Client: My target is a quercetin dioxygenase-like cupin family protein from Deinococcaceae: MTDIDLLIEQARGPYTQAEISVVNDHAVSLSVFEGQYPWHRHPESDETFVCLRGCLVLEVEGQLEVRLQPGGVYTVPAGVAHRSRGEGRTANLSIGVRERVTEMLE

My starting binder is this nanobody: QVQLQESGGGLVQAGGSLRLSCAASERLSSLFLMGWFRQGPGKEREFAAAINWSDGQRYYADSVKGRFTISRDNDKNTVYLQMNSLKPDDTAVYYCAAIRSSDIPFNPQREGDYYWGQGTQVTVSS

Predicted complex (target, then binder):
């Protein structure tokens, strides 16, 4: 059993990422961070975000930004450029195909 | 200290292919991320490609997407960069790079916390 609250409490540094579970060919990853991750896209796969702590702000090409409070869920479709930032110390899950390809745009 | 040994560089005609290798002194599973940066003549070192051990995610700079493929062989503690459809602009010294810990953020624009190989020259003639 994985205790997400404990992992968030133990995270150190400006960004921590860990794969916490695998279901079929998908991974559930925990990120704990403050600040911004660069613009990128996953050309062949969707990515679902679940905010757990703080406020996860997703900037998504072609639309207004998406702000997720704890419990908020949003899926970025395959091929859509996006970047994320945390307002305050932020924790989220990301769910997507394990071994997905990421194209860094900046 | 993680020690990285590159090989596979050389001279190739435009449109050709090369495969770079980088052997690590540790098991790949003890490294959070491993990959390649490159530095062309008169340019700053730039990100090319990387692979994240924890979830297997592969990252490519926009300039190499569709042409370069990163892969790994855990048994040999080695990552590979297959470079196809090479262009003269791909001429650079290619540096293998690694980060040991997942508590150091992955940021392809930030080079300061990486372990580096010595580099291997790739020259693409027209």
């Amino acid at each position: 059993m994985t205790d997400i609250d404990l992992l968030i409490e133990q995270a150190r540094g400006p960004y921590t990422q860990a794969e916490i579970s695998v279901v079929n060919d998908h991974a559930v990853s925990l990120s704990v961070f403050e600040g911004q991750y660069p613009w990128h896209r996953h050309p062949e796969s969707d990515e679902t975000f679940v905010c757990l702590r703080g406020c996860l702000v997703l900037e998504v090409e072609g639309q207004l930004e998406v702000r997720l409070q704890p419990g908020g869920v949003y899926t970025v479709p395959a091929g859509v450029a996006h970047r994320s930032r945390g307002e305050g110390r932020t924790a989220n899950l990301s769910i997507g195909v394990r071994e997905r390809v990421t194209e860094m745009l900046e | 200290q993680v020690q990285l040994q590159e090989s596979g560089g050389g001279l190739v005609q435009a449109g050709g292919s090369l495969r770079l290798s980088c052997a690590a002194s540790e098991r790949l599973s003890s490294l959070f991320l491993m990959g390649w940066f490159r530095q062309g003549p008169g340019k700053e070192r730039e990100f090319a490609a990387a692979i994240n051990w924890s979830d297997g995610q592969r990252y490519y700079a926009d300039s190499v997407k569709g042409r370069f493929t990163i892969s790994r062989d855990n048994d040999k503690n080695t990552v590979y960069l297959q470079m196809n459809s090479l262009k003269p602009d791909d001429t650079a010294v290619y540096y293998c790079a690694a980060i040991r810990s997942s508590d150091i953020p992955f940021n392809p624009q930030r080079e300061g916390d990486y372990y580096w190989g010595q580099g291997t020259q790739v020259t693409v003639s027209s």

Where do they meet?

Consultant: Mainly along target residues Glu99 to Met104, whose backbone pairs with the binder's CDR2 and adjoining framework. Target Tyr15, Gln17 and Tyr37 lie nearby. All structures and binding outcomes here are computed predictions, not experimental findings.

Numbering runs sequentially along each chain rather than by an antibody scheme, and residues are the binder's unless I label them as target. Each variant is made from, and compared with, the best design so far, the template.

Client: How's binding affected by alanine in place of Pro108?

Consultant: Negatively, the prediction says. This CDR3 proline has no steady target contact, yet the variant has no reliable binding pose. Its ring may help shape the loop.

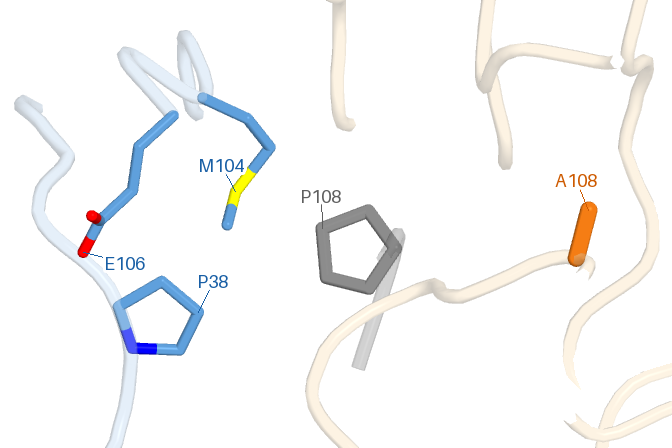
Alanine in place of Pro108, overlaid on the template pose near target Pro38, Met104 and Glu106, with the old side chain gray, the new orange and the target blue. The close-ups each come from a single predicted structure, whose polar contacts are dashed; some don't hold up in repeat predictions, and the text doesn't count them.

Client: My colleague thinks glutamine in place of Glu111 weakens binding. Is that true?

Consultant: No, predicted binding is stronger, and this becomes the template. The mutation removes a negative charge from CDR3, but neither residue steadily touches the target, so contacts don't explain the gain.

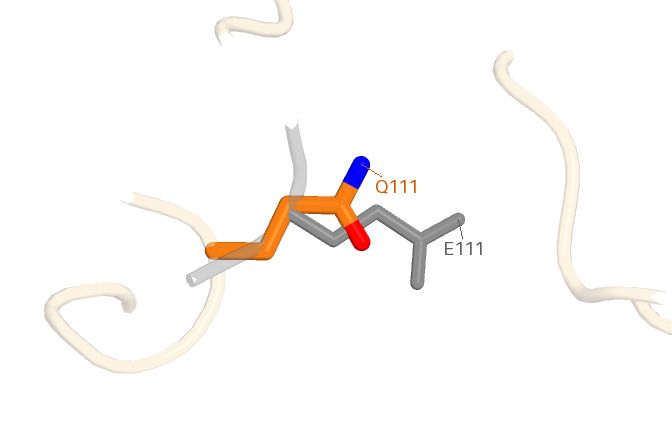
Glutamine in place of Glu111, with no target residue close enough to draw.

Client: What should I expect from aspartate in place of Ser54 with tryptophan in place of Tyr59?

Consultant: Probably unchanged binding, so the template stays. In CDR2, tryptophan rests against target Thr102 and Met104 as tyrosine does, suggesting another aromatic ring fits. The hydrogen bond from position 54 to target Arg98 fades to a graze, Gln57 loses its bond to target Thr102, and Asp55 nears the similarly charged target Glu19.

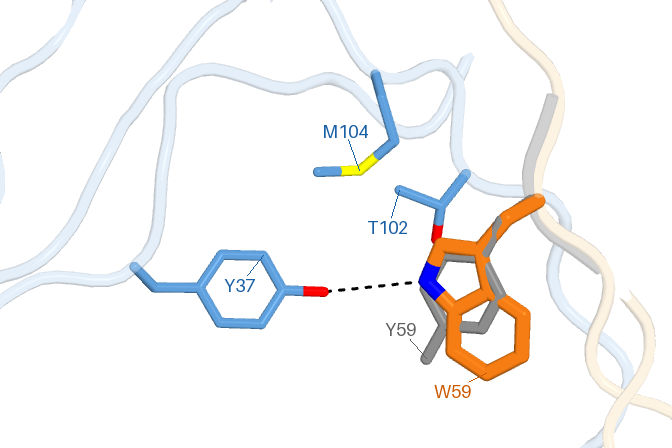
Tryptophan in place of Tyr59, beside target Tyr37, Thr102 and Met104.

Client: Threonine in place of Tyr59 and tyrosine in place of Asp103: keep or toss?

Consultant: Toss; predicted binding worsens greatly, with no dependable pose. Threonine may be too short to replace the ring against target Thr102 and Met104. However, CDR3 also gains bulk where Asp103 grazes target Tyr15, so either mutation could be responsible.

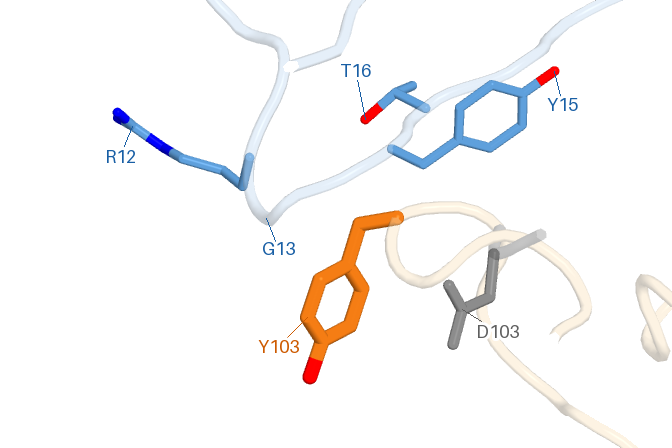
Tyrosine in place of Asp103, overlaid near target Arg12, Tyr15 and Thr16.

Client: How do leucine in place of Phe32 and glutamine in place of Asp55 alter recognition?

Consultant: Modelled recognition worsens sharply, and the binder's placement becomes uncertain. In the template, CDR1's Phe32 lies against target Gln17, while Asp55 pairs its backbone with target Glu99. Losing the flat ring or lengthening residue 55 could disturb these contacts.

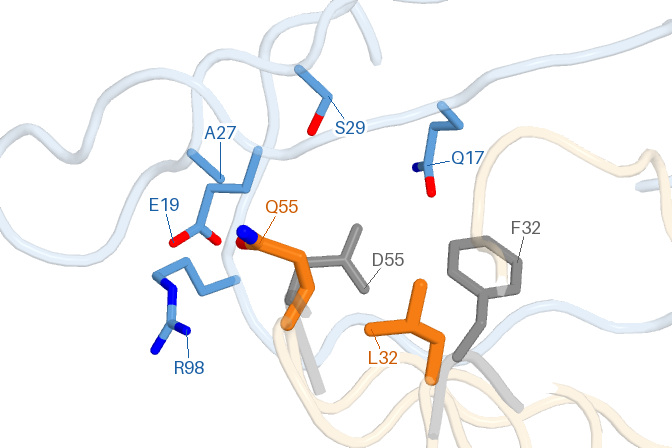
Leucine in place of Phe32 and glutamine in place of Asp55, overlaid near target Gln17, Glu19 and Arg98.

Client: How's binding affected by leucine in place of Pro105?

Consultant: Very negatively, by prediction. This CDR3 proline nestles against target Tyr37 and Met104, whereas the variant finds no convincing pose. Leucine is also hydrophobic, so proline's compact shape or rigidity probably matters.

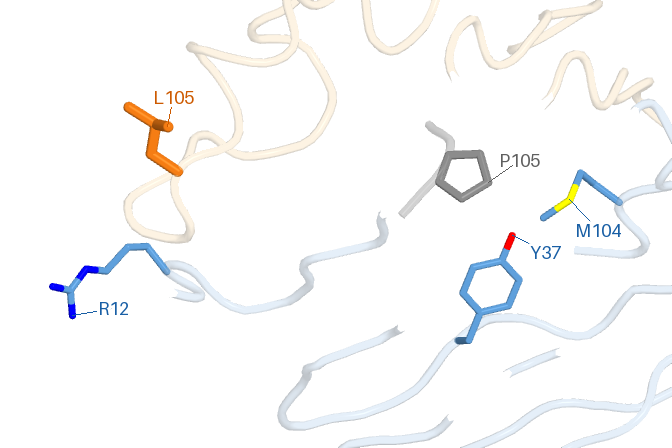
Leucine in place of Pro105, overlaid near target Arg12, Tyr37 and Met104.

Client: Is my colleague right that histidine in place of Asp55 with tryptophan in place of Gln57 binds more poorly?

Consultant: Yes, much more poorly in the prediction, with no settled pose. Gln57 lies against target Arg100 and hydrogen-bonds to target Thr102, while Asp55 holds the backbone of target Glu99. Bulky rings may crowd this closely paired stretch.

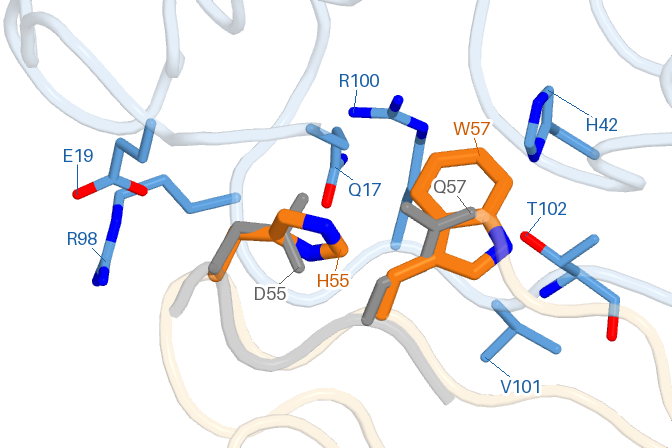
Histidine in place of Asp55 and tryptophan in place of Gln57, overlaid near target Arg98, Arg100 and Thr102.

Client: What is the expected outcome of phenylalanine in place of Ile104 with arginine in place of Phe106?

Consultant: Probably greatly diminished binding. In CDR3, Ile104 sits against target Tyr15 and Tyr37, and Phe106 brushes target Met104. The variant can't be placed reliably; extra bulk or a new charge could each suit this largely nonpolar patch badly.

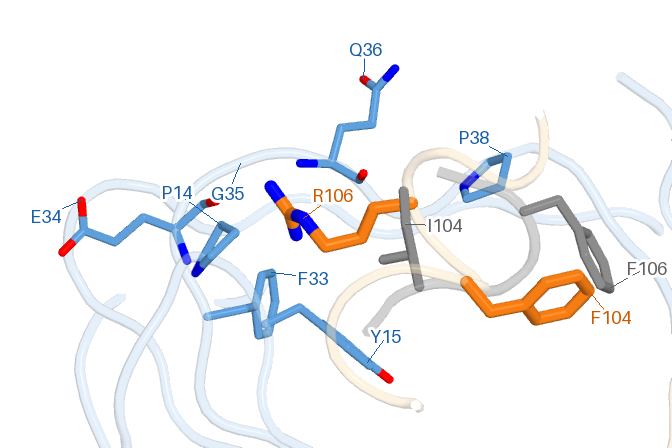
Phenylalanine in place of Ile104 and arginine in place of Phe106, overlaid near target Tyr15, Phe33 and Pro38.

Client: Glutamate in place of Gly56: keep or toss?

Consultant: Toss; computed binding is far worse, and the pose is uncertain. Gly56 in CDR2 just reaches target Glu99. Glutamate might repel that residue, or strain a turn that needs glycine's flexibility.

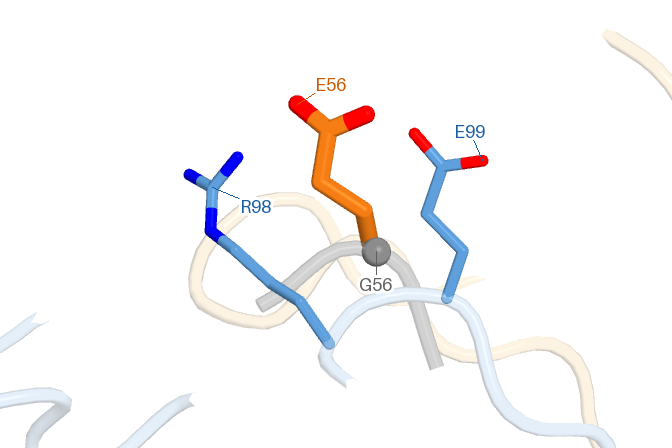
Glutamate in place of Gly56, beside target Arg98 and Glu99.

Client: How does asparagine in place of Gly56 alter recognition?

Consultant: Predicted recognition worsens, though less severely. The light touch on target Glu99 disappears, as does Ser54's hydrogen bond to target Arg98. Since a neutral side chain also hurts, the turn probably favors glycine itself.

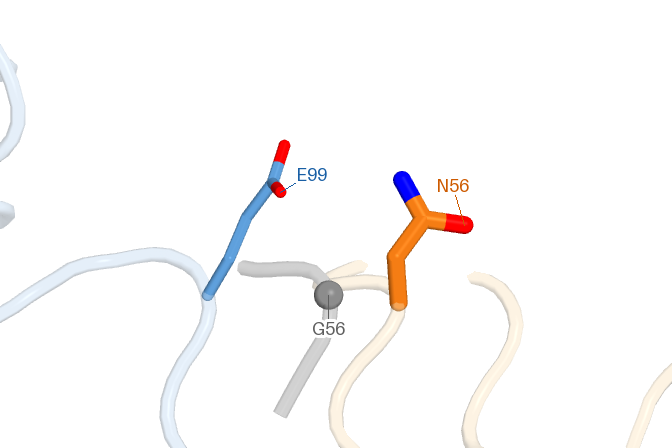
Asparagine in place of Gly56, near target Glu99.

Client: How's binding affected by asparagine in place of both Asp55 and Gln57?

Consultant: Positively, in the prediction, making this the template. Asn57 stays against target Arg100 and trades the bond to target Thr102 for hydrogen bonds to the backbone of target Glu99 and Arg100. Asn55 loses the backbone pairing and only skims target Glu19, Arg98 and Glu99. The shorter amide at 57 may fit better, or removing a charge near two target glutamates may help.

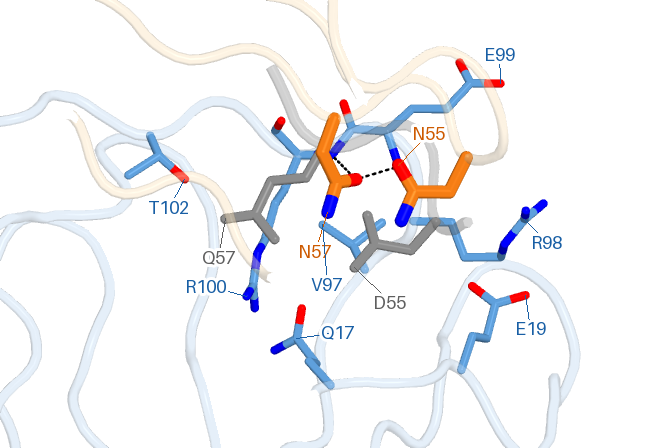
Asparagine in place of Asp55 and Gln57, beside target Glu19, Arg98, Glu99 and Arg100.

Client: My colleague expects weaker binding with tryptophan in place of Asn57 and glutamine in place of Tyr59. Your opinion?

Consultant: Your colleague is right: predicted binding is far weaker, without a trustworthy pose. The variant gives up both the amide that bonds to the target backbone and the ring against target Thr102 and Met104. Either loss could explain it.

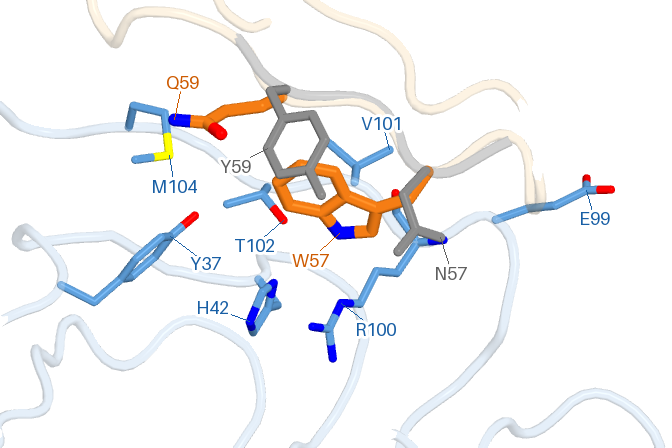
Tryptophan in place of Asn57 and glutamine in place of Tyr59, overlaid near target Arg100, Thr102 and Met104.

Client: What should I expect from serine in place of Asp103 with glycine in place of Pro108?

Consultant: Probably much poorer binding. In this template, Asp103 pairs its backbone with target Gln17, and Pro108 leans on target Met104. No clear pose emerges for the variant, perhaps because CDR3 becomes too flexible.

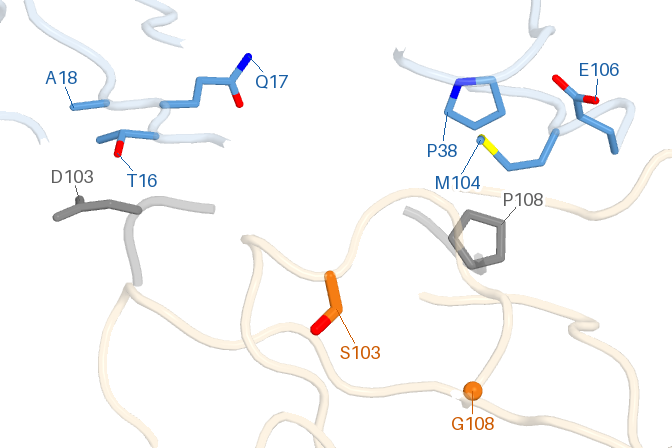
Serine in place of Asp103 and glycine in place of Pro108, overlaid near target Gln17, Pro38 and Met104.

Client: Valine in place of Met34 and threonine in place of Ile104: keep or toss?

Consultant: Keep; predicted binding improves, giving a new template. Ile104 by now only grazes target Tyr15, whereas the smaller, polar threonine settles against it. Gln109 gains packing and a hydrogen bond to the backbone of target Glu106, and Asp62 moves away from the similarly charged target Glu103, although Phe47 and Tyr59 release target Met104. Position 34 in CDR1 has no steady contact either way but could contribute indirectly.

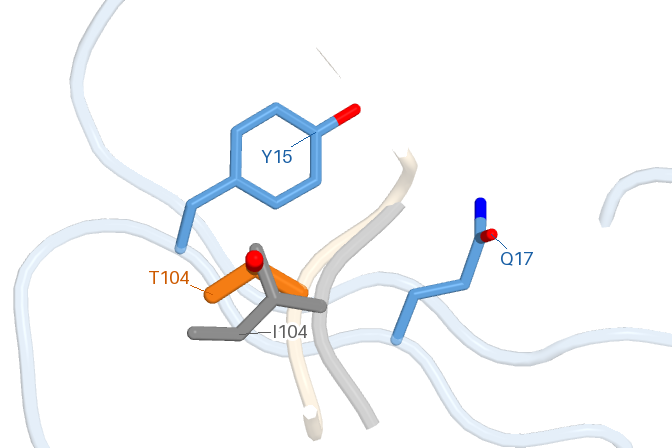
Threonine in place of Ile104, beside target Tyr15 and Gln17.

Client: How do arginine in place of Gly56 and aspartate in place of Asn57 alter recognition?

Consultant: It worsens greatly in the prediction, leaving the pose unresolved. Gly56 lightly touches target Glu99 and Arg100, and Asn57 bonds to their backbone. Arginine may strain the turn, while aspartate's side chain lacks asparagine's hydrogen-bond donor.

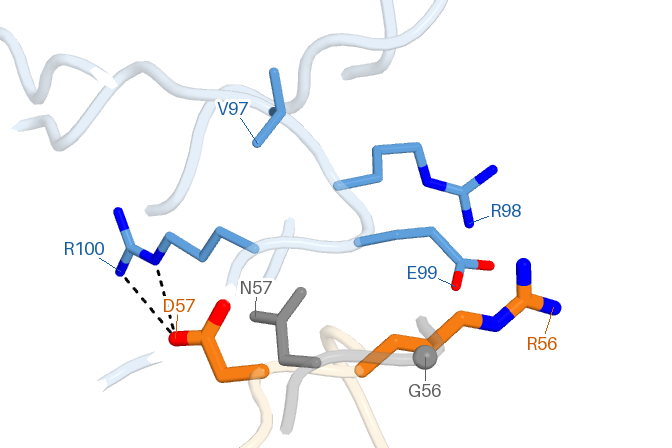
Arginine in place of Gly56 and aspartate in place of Asn57, beside target Val97 through Arg100.

Client: How's binding affected by glutamine in place of Asn55?

Consultant: Very negatively, as modelled. In the current template, Asn55 pairs its backbone with target Glu99; glutamine instead hydrogen-bonds to target Glu19. Asn57 loses its bond to target Glu99, and Gln109 its bond to target Glu106. The longer side chain may pull the binder out of alignment.

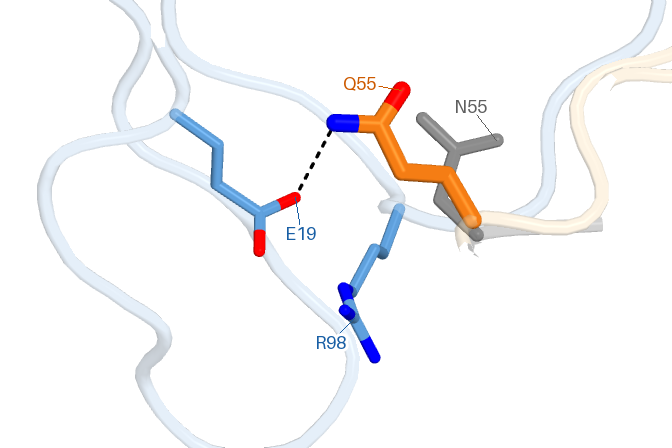
Glutamine in place of Asn55, beside target Glu19 and Arg98.

Client: Is it true, as my colleague thinks, that tyrosine in place of Phe106 weakens binding?

Consultant: Yes, the predicted loss is large. Tyrosine keeps the backbone hydrogen bond to target Tyr37 and adds packing against target Tyr15 and Gln17, while Gln109 reaches target Met104. But Asp103 loses its pairing with target Gln17, and Pro105 leaves target Gln17 and Tyr37. Accommodating the hydroxyl may displace these neighbors.

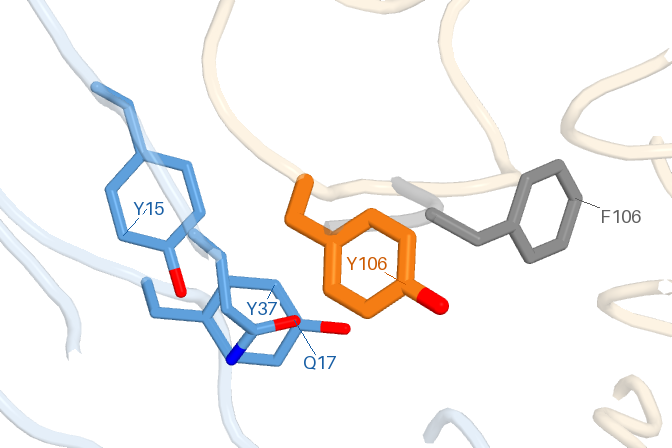
Tyrosine in place of Phe106, beside target Tyr15, Gln17 and Tyr37.

Client: What is expected from threonine in place of Ser54 together with tyrosine in place of Phe106?

Consultant: Probably diminished binding. Threonine preserves the backbone hydrogen bond to target Arg98. Tyrosine meets target Tyr15 but loses the bond to target Tyr37, and Asp103 and Pro105 again let go of target Gln17. The loss is smaller than with tyrosine alone, so threonine may partly compensate.

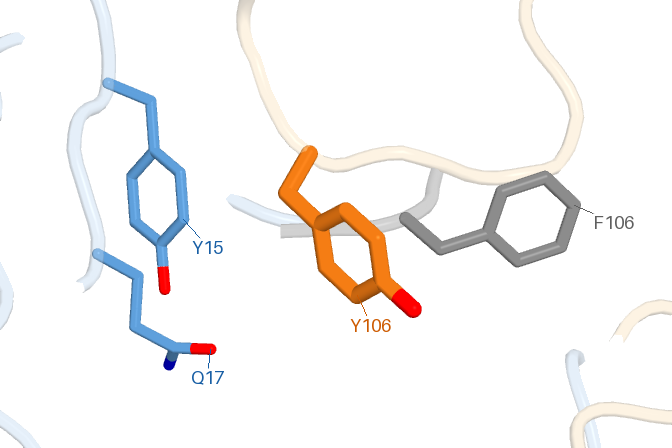
Tyrosine in place of Phe106, beside target Tyr15 and Gln17.

Client: Aspartate in place of Arg58: keep or toss?

Consultant: Toss; predicted binding falls steeply, with no credible pose. Arg58 in CDR2 pairs its backbone with target Arg100 and Thr102. Aspartate reverses the charge and is a poor strand former, so it may undermine even these backbone contacts.

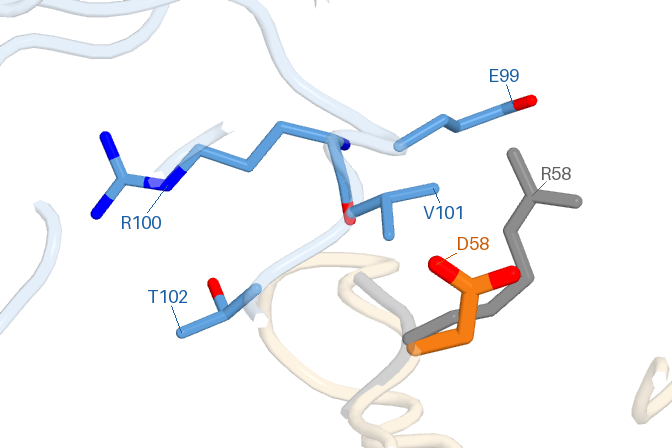
Aspartate in place of Arg58, overlaid near target Glu99 through Thr102.

Client: Which design comes out best overall?

Consultant: The one with valine in place of Met34, asparagine in place of Asp55 and Gln57, threonine in place of Ile104 and glutamine in place of Glu111. It has a confidently modelled interface and is predicted to bind far better than the start: QVQLQESGGGLVQAGGSLRLSCAASERLSSLFLVGWFRQGPGKEREFAAAINWSNGNRYYADSVKGRFTISRDNDKNTVYLQMNSLKPDDTAVYYCAAIRSSDTPFNPQRQGDYYWGQGTQVTVSS

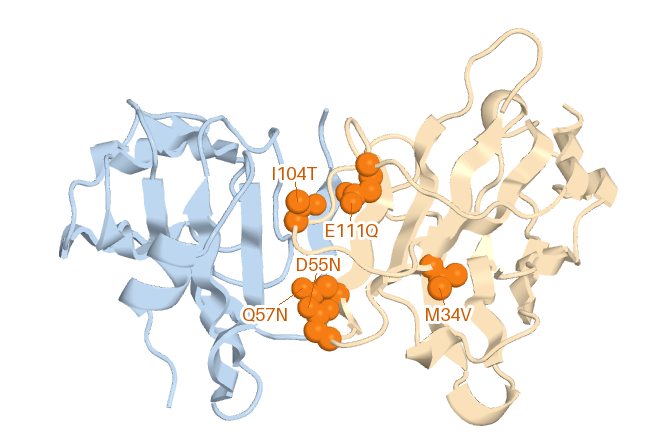
The whole final complex, with the target pale blue, the binder pale orange and side chains that differ from the start as orange spheres.

Client: What does this target want from a binder?

Consultant: The predictions favor backbone pairing along target Arg98 to Met104, carried by positions 54, 55, 58, 60 and 62, with Lys65 forming a salt bridge to target Glu103. That stretch seems best served by short neutral amides at 55 and 57, glycine at 56, arginine at 58 and an aromatic ring at 59.

In CDR3, they favor Asp103 paired with target Gln17, compact Thr104 and Pro105 against the target's tyrosines, phenylalanine at 106, Pro108 on target Met104 and Gln109 on target Glu106. They argue against replacing the glycine or prolines, enlarging residues 55 and 57, and adding contacts at the expense of existing backbone hydrogen bonds.